# Side-chain swaps in a minibinder against desulfoferrodoxin

The target is desulfoferrodoxin from Spirochaetia, possibly a single domain of it: MAKKISFYRCNVCNSVVEVVEDGGHSLACCNQPMELLKAKVSGEGQEYHIPEIRHQNGLLYVNVGAKMHPQSEGHHISFITFVTKQTIRRSNLKNDGPATAVFTDKDHGDVYAYCNIHGIWKTSF

The starting design is an 88-residue minibinder: GRTLGDVDPSDMRVIDANGNELRGMTFRQEGDRLIARDRDGNYAVVPLNYVYDDYDEPEVFIPLYMYSRDPSRPPQVVVLVVTLPPRQ

The two are predicted to dock like this:
Amino acid sequence: MAKKISFYRCNVCNSVVEVVEDGGHSLACCNQPMELLKAKVSGEGQEYHIPEIRHQNGLLYVNVGAKMHPQSEGHHISFITFVTKQTIRRSNLKNDGPATAVFTDKDHGDVYAYCNIHGIWKTSF
Amino acid sequence: GRTLGDVDPSDMRVIDANGNELRGMTFRQEGDRLIARDRDGNYAVVPLNYVYDDYDEPEVFIPLYMYSRDPSRPPQVVVLVVTLPPRQ
């Protein structure tokens, strides 16, 4: 099973954080609690948001969506994070490139993709 | 953090969507941009402002659009592979 990972968002400033070491207390930003994001594995918009993975030549290729998500300044996939039993690796995406990431391949893991408008989405393999 | 602008182009290479190295790629400064071109004139812009100092990996993989010399053809996704200098 992949490592447990948590993402929080401030709904005032839209900052997103990943918890690296959990101290056991709630997180706050902009004088209010941050929202713990629950990753979607299905639902409205899934054809543009569910990470699609392919294993090839020792690499893990990730496209965000069966139909690749468009990338623009106001609406984009901000990052793709690959989580295994041993590692967490994040690809920060550009707003003017493809909604894709490439990682060193592993047998198992969770892949998260964060859309700044439509939230966080997940595929497991 | 550090950016790709600090990396020597000799530490860069391009692979296709299947992981095969694209041979015959040249990296050339064109104005304020670094351009990777193949033998047919297709090209990708190296994102020199990409920040990479958050990695402990020896290489980073950066998918890019590679544009055809024929502007009517859609771009293809390729992957820039960068060998990172050791962290200090």

The site spans several target strands and neighbouring loops. Binder strand residues Phe61, Pro63, Tyr65, Val77 and Val79 cover a largely nonpolar patch formed by target Leu59, Gly97, Pro98, Thr100, Ala101 and Val102. The binder loop from Ala17 to Gly19 makes backbone hydrogen bonds to target Arg54, Asn57 and Tyr61, while binder Glu57 pairs with target Arg89.

Every structure and every effect on binding described here comes from computation, not from an experiment. Each variant is built on and compared with the current lead, initially the starting design, and all swaps are in the binder.

## p.Ala17Ser

Binder Ala17 makes a backbone hydrogen bond to target Arg54. With serine here, predicted binding is essentially unchanged, and the swap is not kept. The bond persists, as one might expect of a main-chain contact, and the added hydroxyl finds no steady partner on the target.

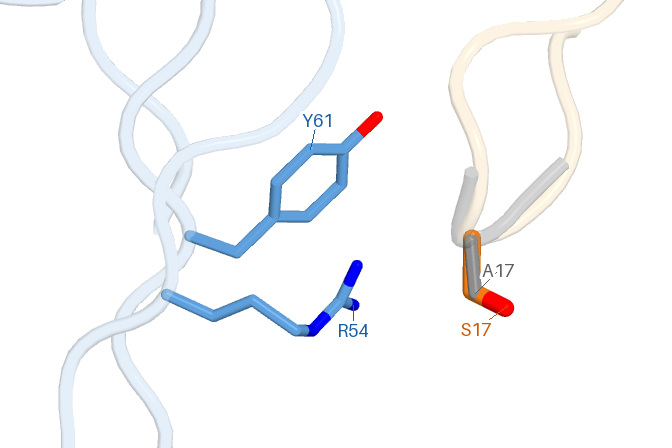
The p.Ala17Ser swap beside target Arg54 and Tyr61, with the old side chain gray, the new one orange and target residues blue. Dashes in these pictures mark polar contacts in a single prediction; the text goes by what most predictions agree on, which may be fewer bonds.

## p.Asp16Ser/p.Pro63Leu

Binder loop residue Asp16 grazes target Tyr61, and Pro63, in the binder's fifth strand, rests against target Thr100 and Ala101. The pair brings a large predicted loss and is dropped. No reliable binding arrangement emerges. Leucine may be too bulky for the space proline occupies, but either swap could be responsible.

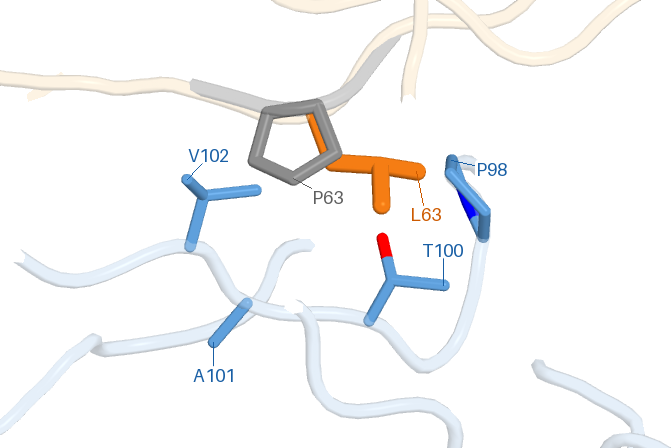
The p.Pro63Leu swap, laid onto the earlier design's pose, with target Pro98, Thr100, Ala101 and Val102.

## p.Val77Lys

Val77, in the binder's sixth strand, lies against target Pro98. The lysine variant is predicted to bind worse and is set aside. Its placement on the target is uncertain, but a long, charged side chain is probably a poor substitute for a compact hydrocarbon beside a proline ring.

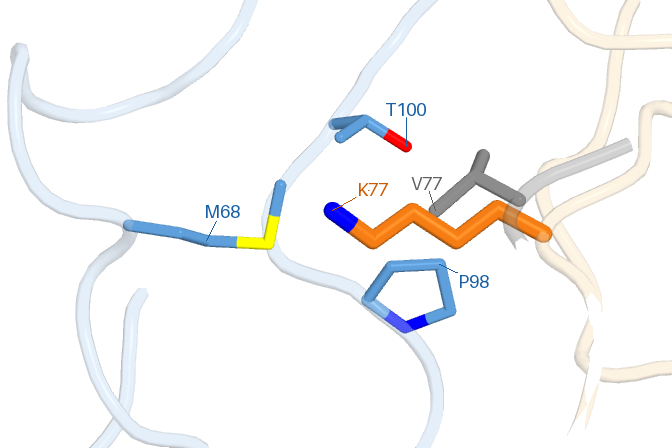
The p.Val77Lys swap near target Met68, Pro98 and Thr100.

## p.Tyr55His

Binder Tyr55 sits in a loop and only brushes target Arg90. Histidine leaves predicted binding about level, so tyrosine stays. The new ring makes no lasting target contact, which suggests that this position has little to lose in the starting design.

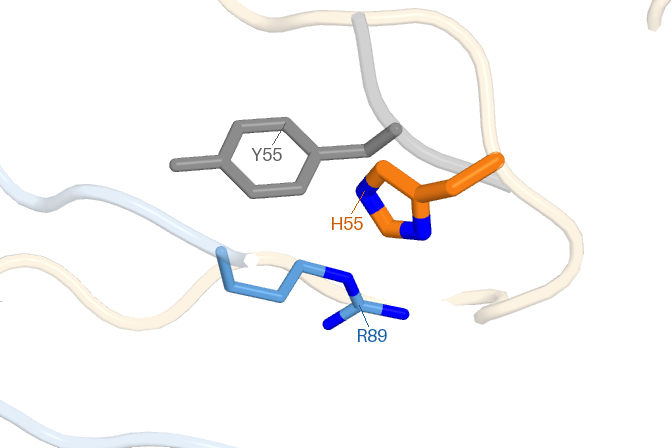
The p.Tyr55His swap near target Arg89, with the old binder laid onto the new pose.

## p.Tyr65Leu

Tyr65, in the binder's fifth strand, covers target Gly97 and Pro98. Predicted binding is weaker with leucine, and the current lead stands. The variant cannot be placed with confidence. Glycine and proline offer a shallow surface that a flat aromatic ring probably covers better than a branched side chain does.

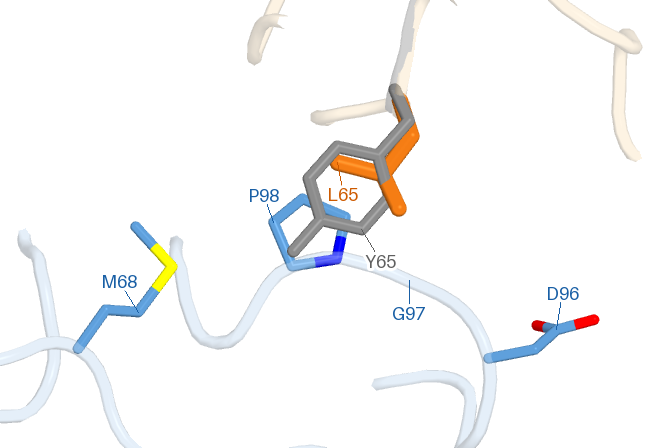
The p.Tyr65Leu swap beside target Met68, Asp96, Gly97 and Pro98.

## p.Val82Ile

Val82, in the binder's sixth strand, has no steady contact with the target. Isoleucine gives a predicted gain, and this variant becomes the current lead.

Ile82 makes no steady contact either. Elsewhere, however, binder Tyr50 gains a hydrogen bond to the backbone of target Asn92 and settles against target Lys94. The extra carbon may adjust the binder's own packing and thus the position of that loop, although the contacts do not show how.

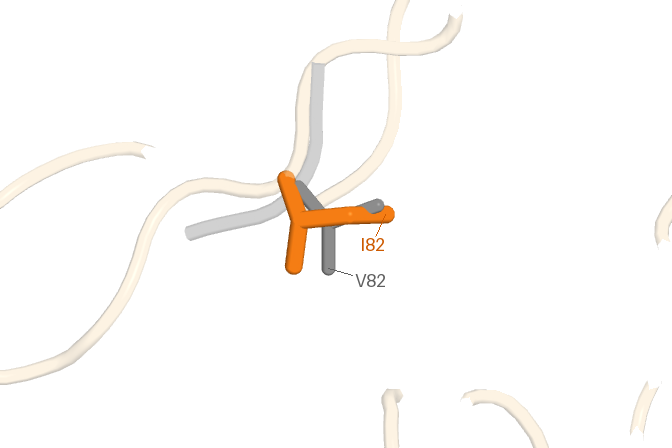
The p.Val82Ile swap, with no target residue close enough to draw.

## p.Asp16Met/p.Tyr65Ala

Binder Asp16 lightly touches target Tyr61, while binder Tyr65 lies over target Gly97 and Pro98. This variant is expected to be a much weaker binder and is discarded. It has no dependable pose. Removing the ring at position 65 is a plausible cause, given the earlier leucine result, though methionine at 16 may contribute.

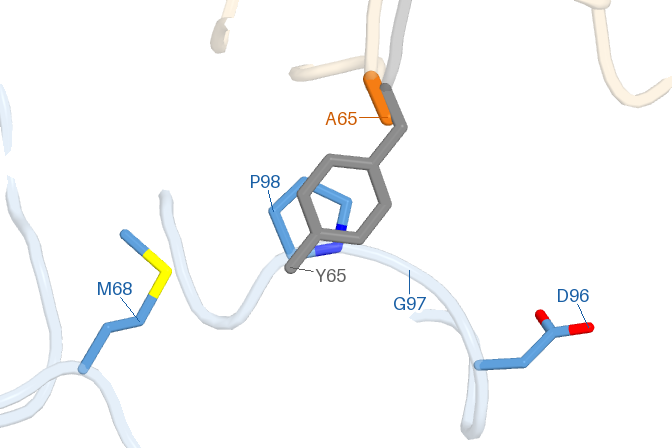
The p.Tyr65Ala swap beside target Met68, Asp96, Gly97 and Pro98.

## p.Tyr50Ser/p.Phe61Val

Binder Tyr50 bonds to the backbone of target Asn92 and leans on target Lys94. Phe61, in the binder's fifth strand, contacts target Leu59 and Val102. Predicted binding is far weaker, and neither swap is kept. The model finds no convincing placement. Both swaps trade a ring for a small side chain, probably giving up buried surface, but their effects cannot be separated.

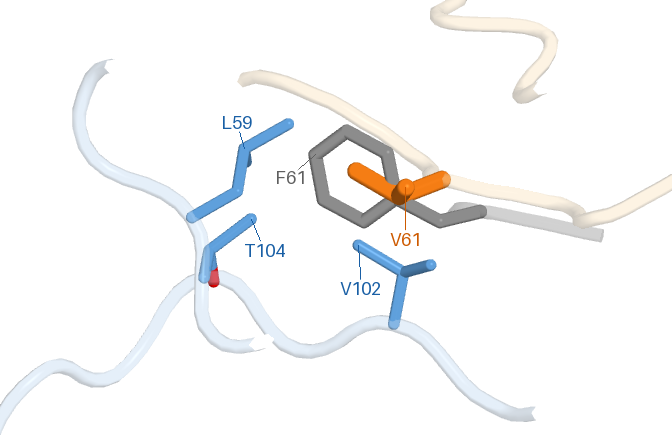
The p.Phe61Val swap near target Leu59, Val102 and Thr104.

## p.Tyr55Asp/p.Glu57Asp

In the current lead, binder Tyr55 lies along target Arg89 and hydrogen-bonds to the backbone of target Arg90. Binder Glu57, also in a loop, forms a salt bridge with target Arg89 and a hydrogen bond with target Thr104. The result is a predicted loss, so the pair is dropped. Asp55 has no steady target contact, while Asp57 keeps the salt bridge but loses the hydrogen bond. Either change could matter.

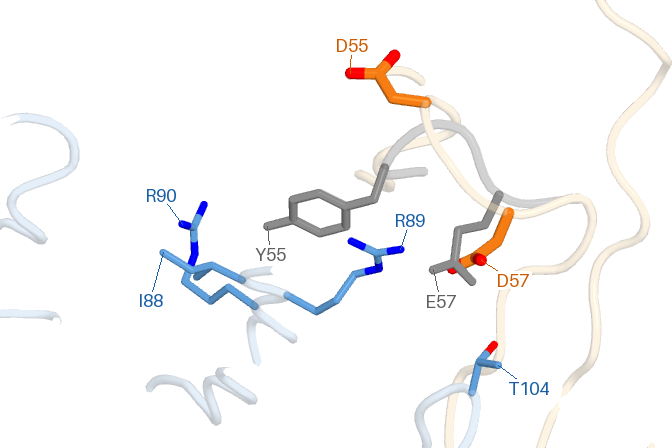
The p.Tyr55Asp/p.Glu57Asp swaps with target Ile88, Arg89, Arg90 and Thr104.

## p.Tyr55Asp

Here binder Tyr55, which touches target Arg89 and the backbone of target Arg90, changes alone. The variant is predicted to bind worse, and tyrosine is retained. Asp55 again makes no steady contact, so this swap is enough to cause a loss. An acid might look attractive near arginines, but aspartate probably lacks the reach and broad face of tyrosine.

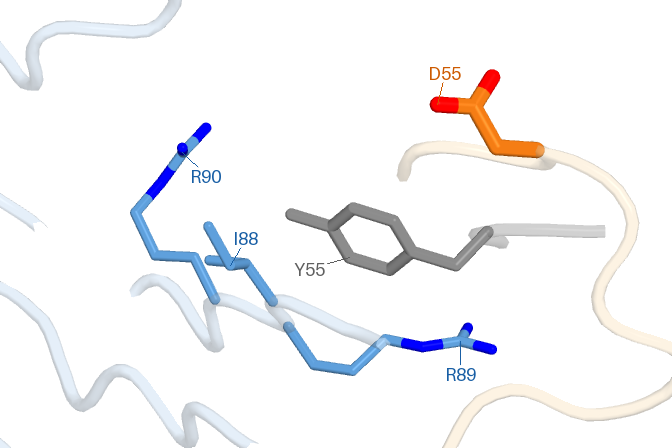
The p.Tyr55Asp swap with target Ile88, Arg89 and Arg90.

## p.Thr3Leu/p.Glu57Asp

Binder loop residue Thr3 has no regular target partner, and binder Glu57 engages target Arg89 and Thr104. Predicted binding is stronger, and both swaps enter the current lead.

Leu3 makes no steady target contact, and Asp57 keeps only the salt bridge. The bond to target Thr104 therefore looks dispensable. The contacts do not explain the gain, and neither swap can take sole credit.

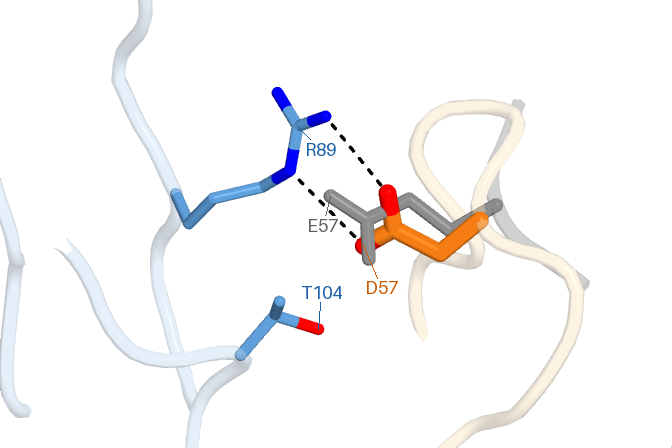
The p.Glu57Asp swap near target Arg89 and Thr104.

## p.Ala17Ile

Binder Ala17 still makes its backbone hydrogen bond to target Arg54. Isoleucine makes no appreciable difference to predicted binding and is not adopted. The bond survives, as it does with serine, so the side chain here appears to matter little.

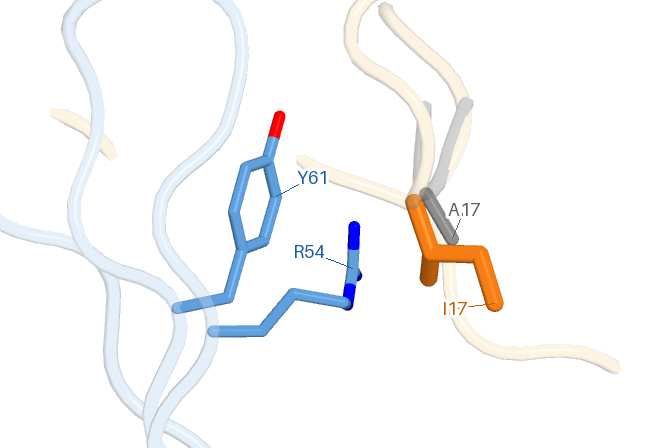
The p.Ala17Ile swap beside target Arg54 and Tyr61.

## p.Pro63Thr/p.Gln76Glu

Binder Pro63 rests on target Thr100 and Ala101, whereas Gln76, in the binder's sixth strand, has no steady target contact. The pair yields a predicted gain and is carried into the current lead.

Thr63 preserves the packing and adds hydrogen bonds to both the backbone and the side chain of target Thr100. Binder Tyr65 also gains contact with target Met68, while Glu76 finds no lasting partner. Threonine is compact and offers a hydroxyl and a backbone NH, both of which proline lacks. That makes it the likelier contributor, though it is not tested alone.

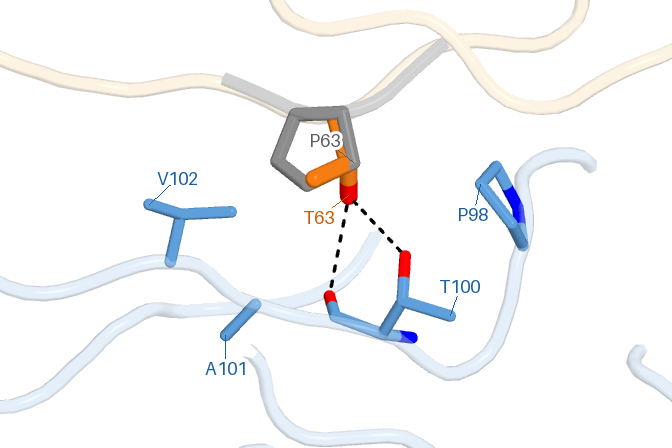
The p.Pro63Thr swap with target Pro98, Thr100, Ala101 and Val102.

## p.Asp57Ser

Binder Asp57 forms the salt bridge with target Arg89. The serine variant is expected to be a weaker binder, so aspartate stays. Ser57 has no steady target contact. Since glutamate and aspartate both hold the bridge, negative charge seems to be what this position needs.

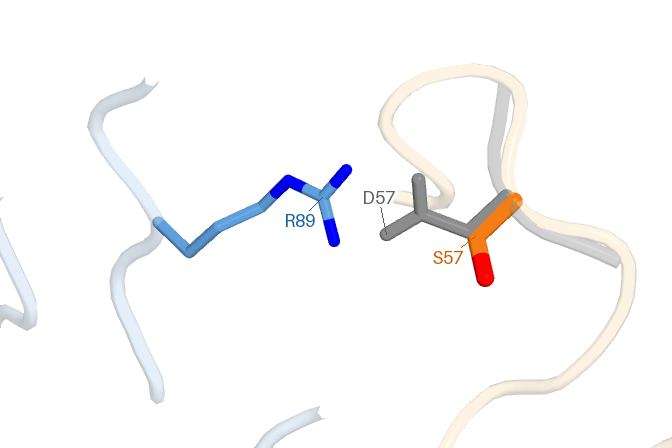
The p.Asp57Ser swap near target Arg89.

## p.Tyr50Phe

Binder Tyr50 now lies against target Asn92 and Lys94 and hydrogen-bonds to the backbone of that asparagine. Removing its hydroxyl produces a predicted loss, and the swap is rejected. Phe50 retains the packing but loses the bond, a fairly clean indication that the hydroxyl contributes.

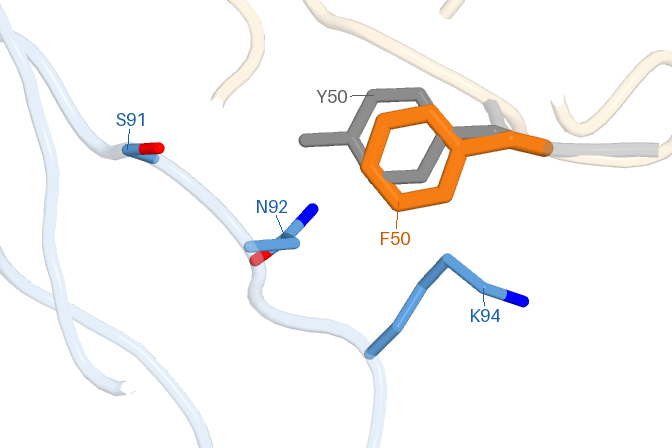
The p.Tyr50Phe swap beside target Ser91, Asn92 and Lys94.

## p.Phe27Leu/p.Gln29Arg

Phe27 and Gln29 lie in the binder's second strand, neither in steady contact with the target. This variant is predicted to bind worse and is not kept. The new residues also lack target partners, yet binder Pro47 loses its contact with target Lys94, and binder Tyr55 loses a backbone hydrogen bond to target Arg89. One or both swaps may disturb the structure supporting those loops.

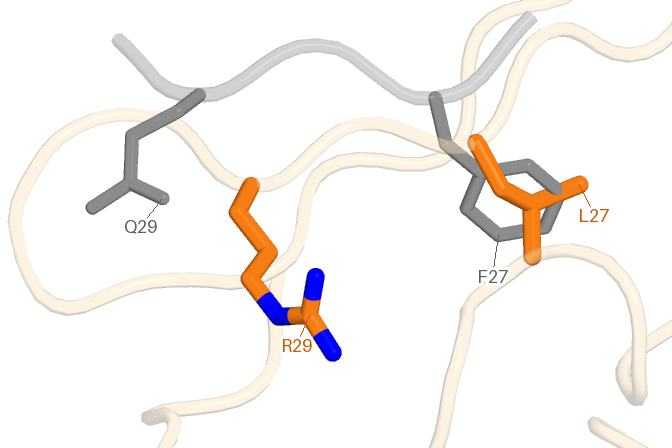
The p.Phe27Leu/p.Gln29Arg swaps, with no target residue close enough to draw.

## p.Asn18Arg/p.Tyr65Leu

In the current lead, binder loop residue Asn18 makes a backbone hydrogen bond to target Gln56, and binder Tyr65 covers target Met68, Gly97 and Pro98. A large predicted loss follows, and both swaps are dropped.

The binder adopts a different pose. Its Arg18 lies against target Lys94, bringing like charges together, and its Leu65 moves to target Leu59 and Val102. Losing the tyrosine ring may loosen the original arrangement, with arginine perhaps adding to the cost.

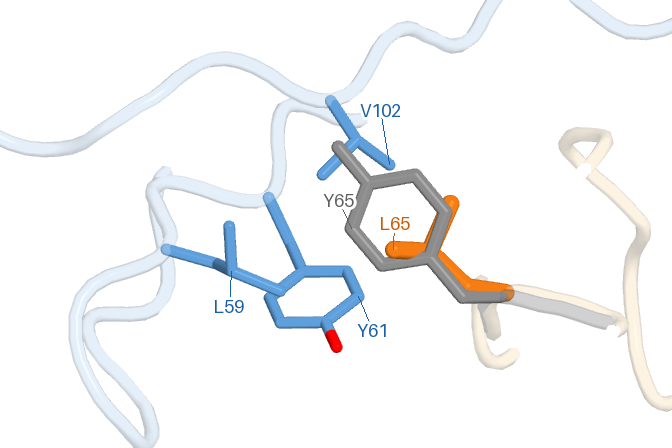
The p.Tyr65Leu swap with target Leu59, Tyr61 and Val102, with the old binder laid onto the new pose.

## p.Tyr50Phe/p.Phe61Lys

Binder Tyr50 engages target Asn92 and Lys94, and binder Phe61 sits on target Leu59 and Val102. Predicted binding is much weaker, leaving the current lead in place. No trustworthy pose is found. Because p.Tyr50Phe alone costs less and keeps its packing, the further loss probably comes from putting a charged lysine against a hydrophobic patch.

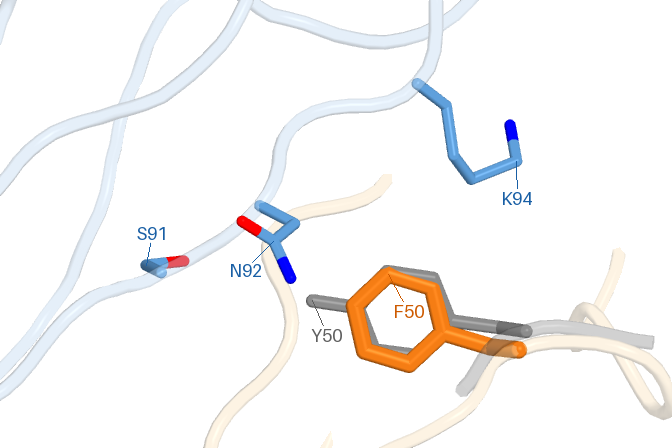
The p.Tyr50Phe swap, laid onto the earlier design's pose, with target Ser91, Asn92 and Lys94.

## The final design

The best design carries p.Thr3Leu/p.Glu57Asp/p.Pro63Thr/p.Gln76Glu/p.Val82Ile. It is predicted to bind far better than the starting design, and its interface is modelled with confidence.

Its sequence is: GRLLGDVDPSDMRVIDANGNELRGMTFRQEGDRLIARDRDGNYAVVPLNYVYDDYDDPEVFITLYMYSRDPSRPPEVVVLVITLPPRQ

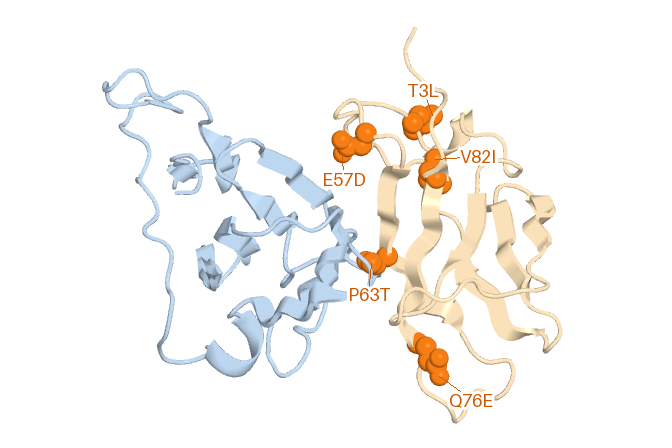
The whole final complex, with the target pale blue, the binder pale orange and side chains that differ from the start as orange spheres.

## What this target wants from a binder

On the binder's strands, the predictions favor an aromatic Tyr65 over target Met68, Gly97 and Pro98, a large hydrophobic Phe61 on target Leu59 and Val102, and a compact, nonpolar Val77 beside target Pro98. Binder Val79 also touches target Val102 but is untested. At binder position 63, threonine appears to suit target Thr100, although its predicted gain is shared with p.Gln76Glu.

In the binder's loops, they favor Tyr50 with its hydroxyl reaching the backbone of target Asn92, Tyr55 along target Arg89 and Arg90, and an acid at 57 facing target Arg89. Binder Asp53 forms an untested salt bridge with target Arg90. Binder residues 17 to 19 make backbone hydrogen bonds, and position 17 tolerates both serine and isoleucine.

The predictions argue against lysine on the nonpolar patch, replacing interface rings with small or aliphatic side chains, and removing the binder's hydroxyl at 50 or charge at 57. Positions without target contacts also deserve care: the models favor isoleucine at binder position 82 and keeping the binder's Phe27 and Gln29 pair, probably because they help hold the contacting loops in place.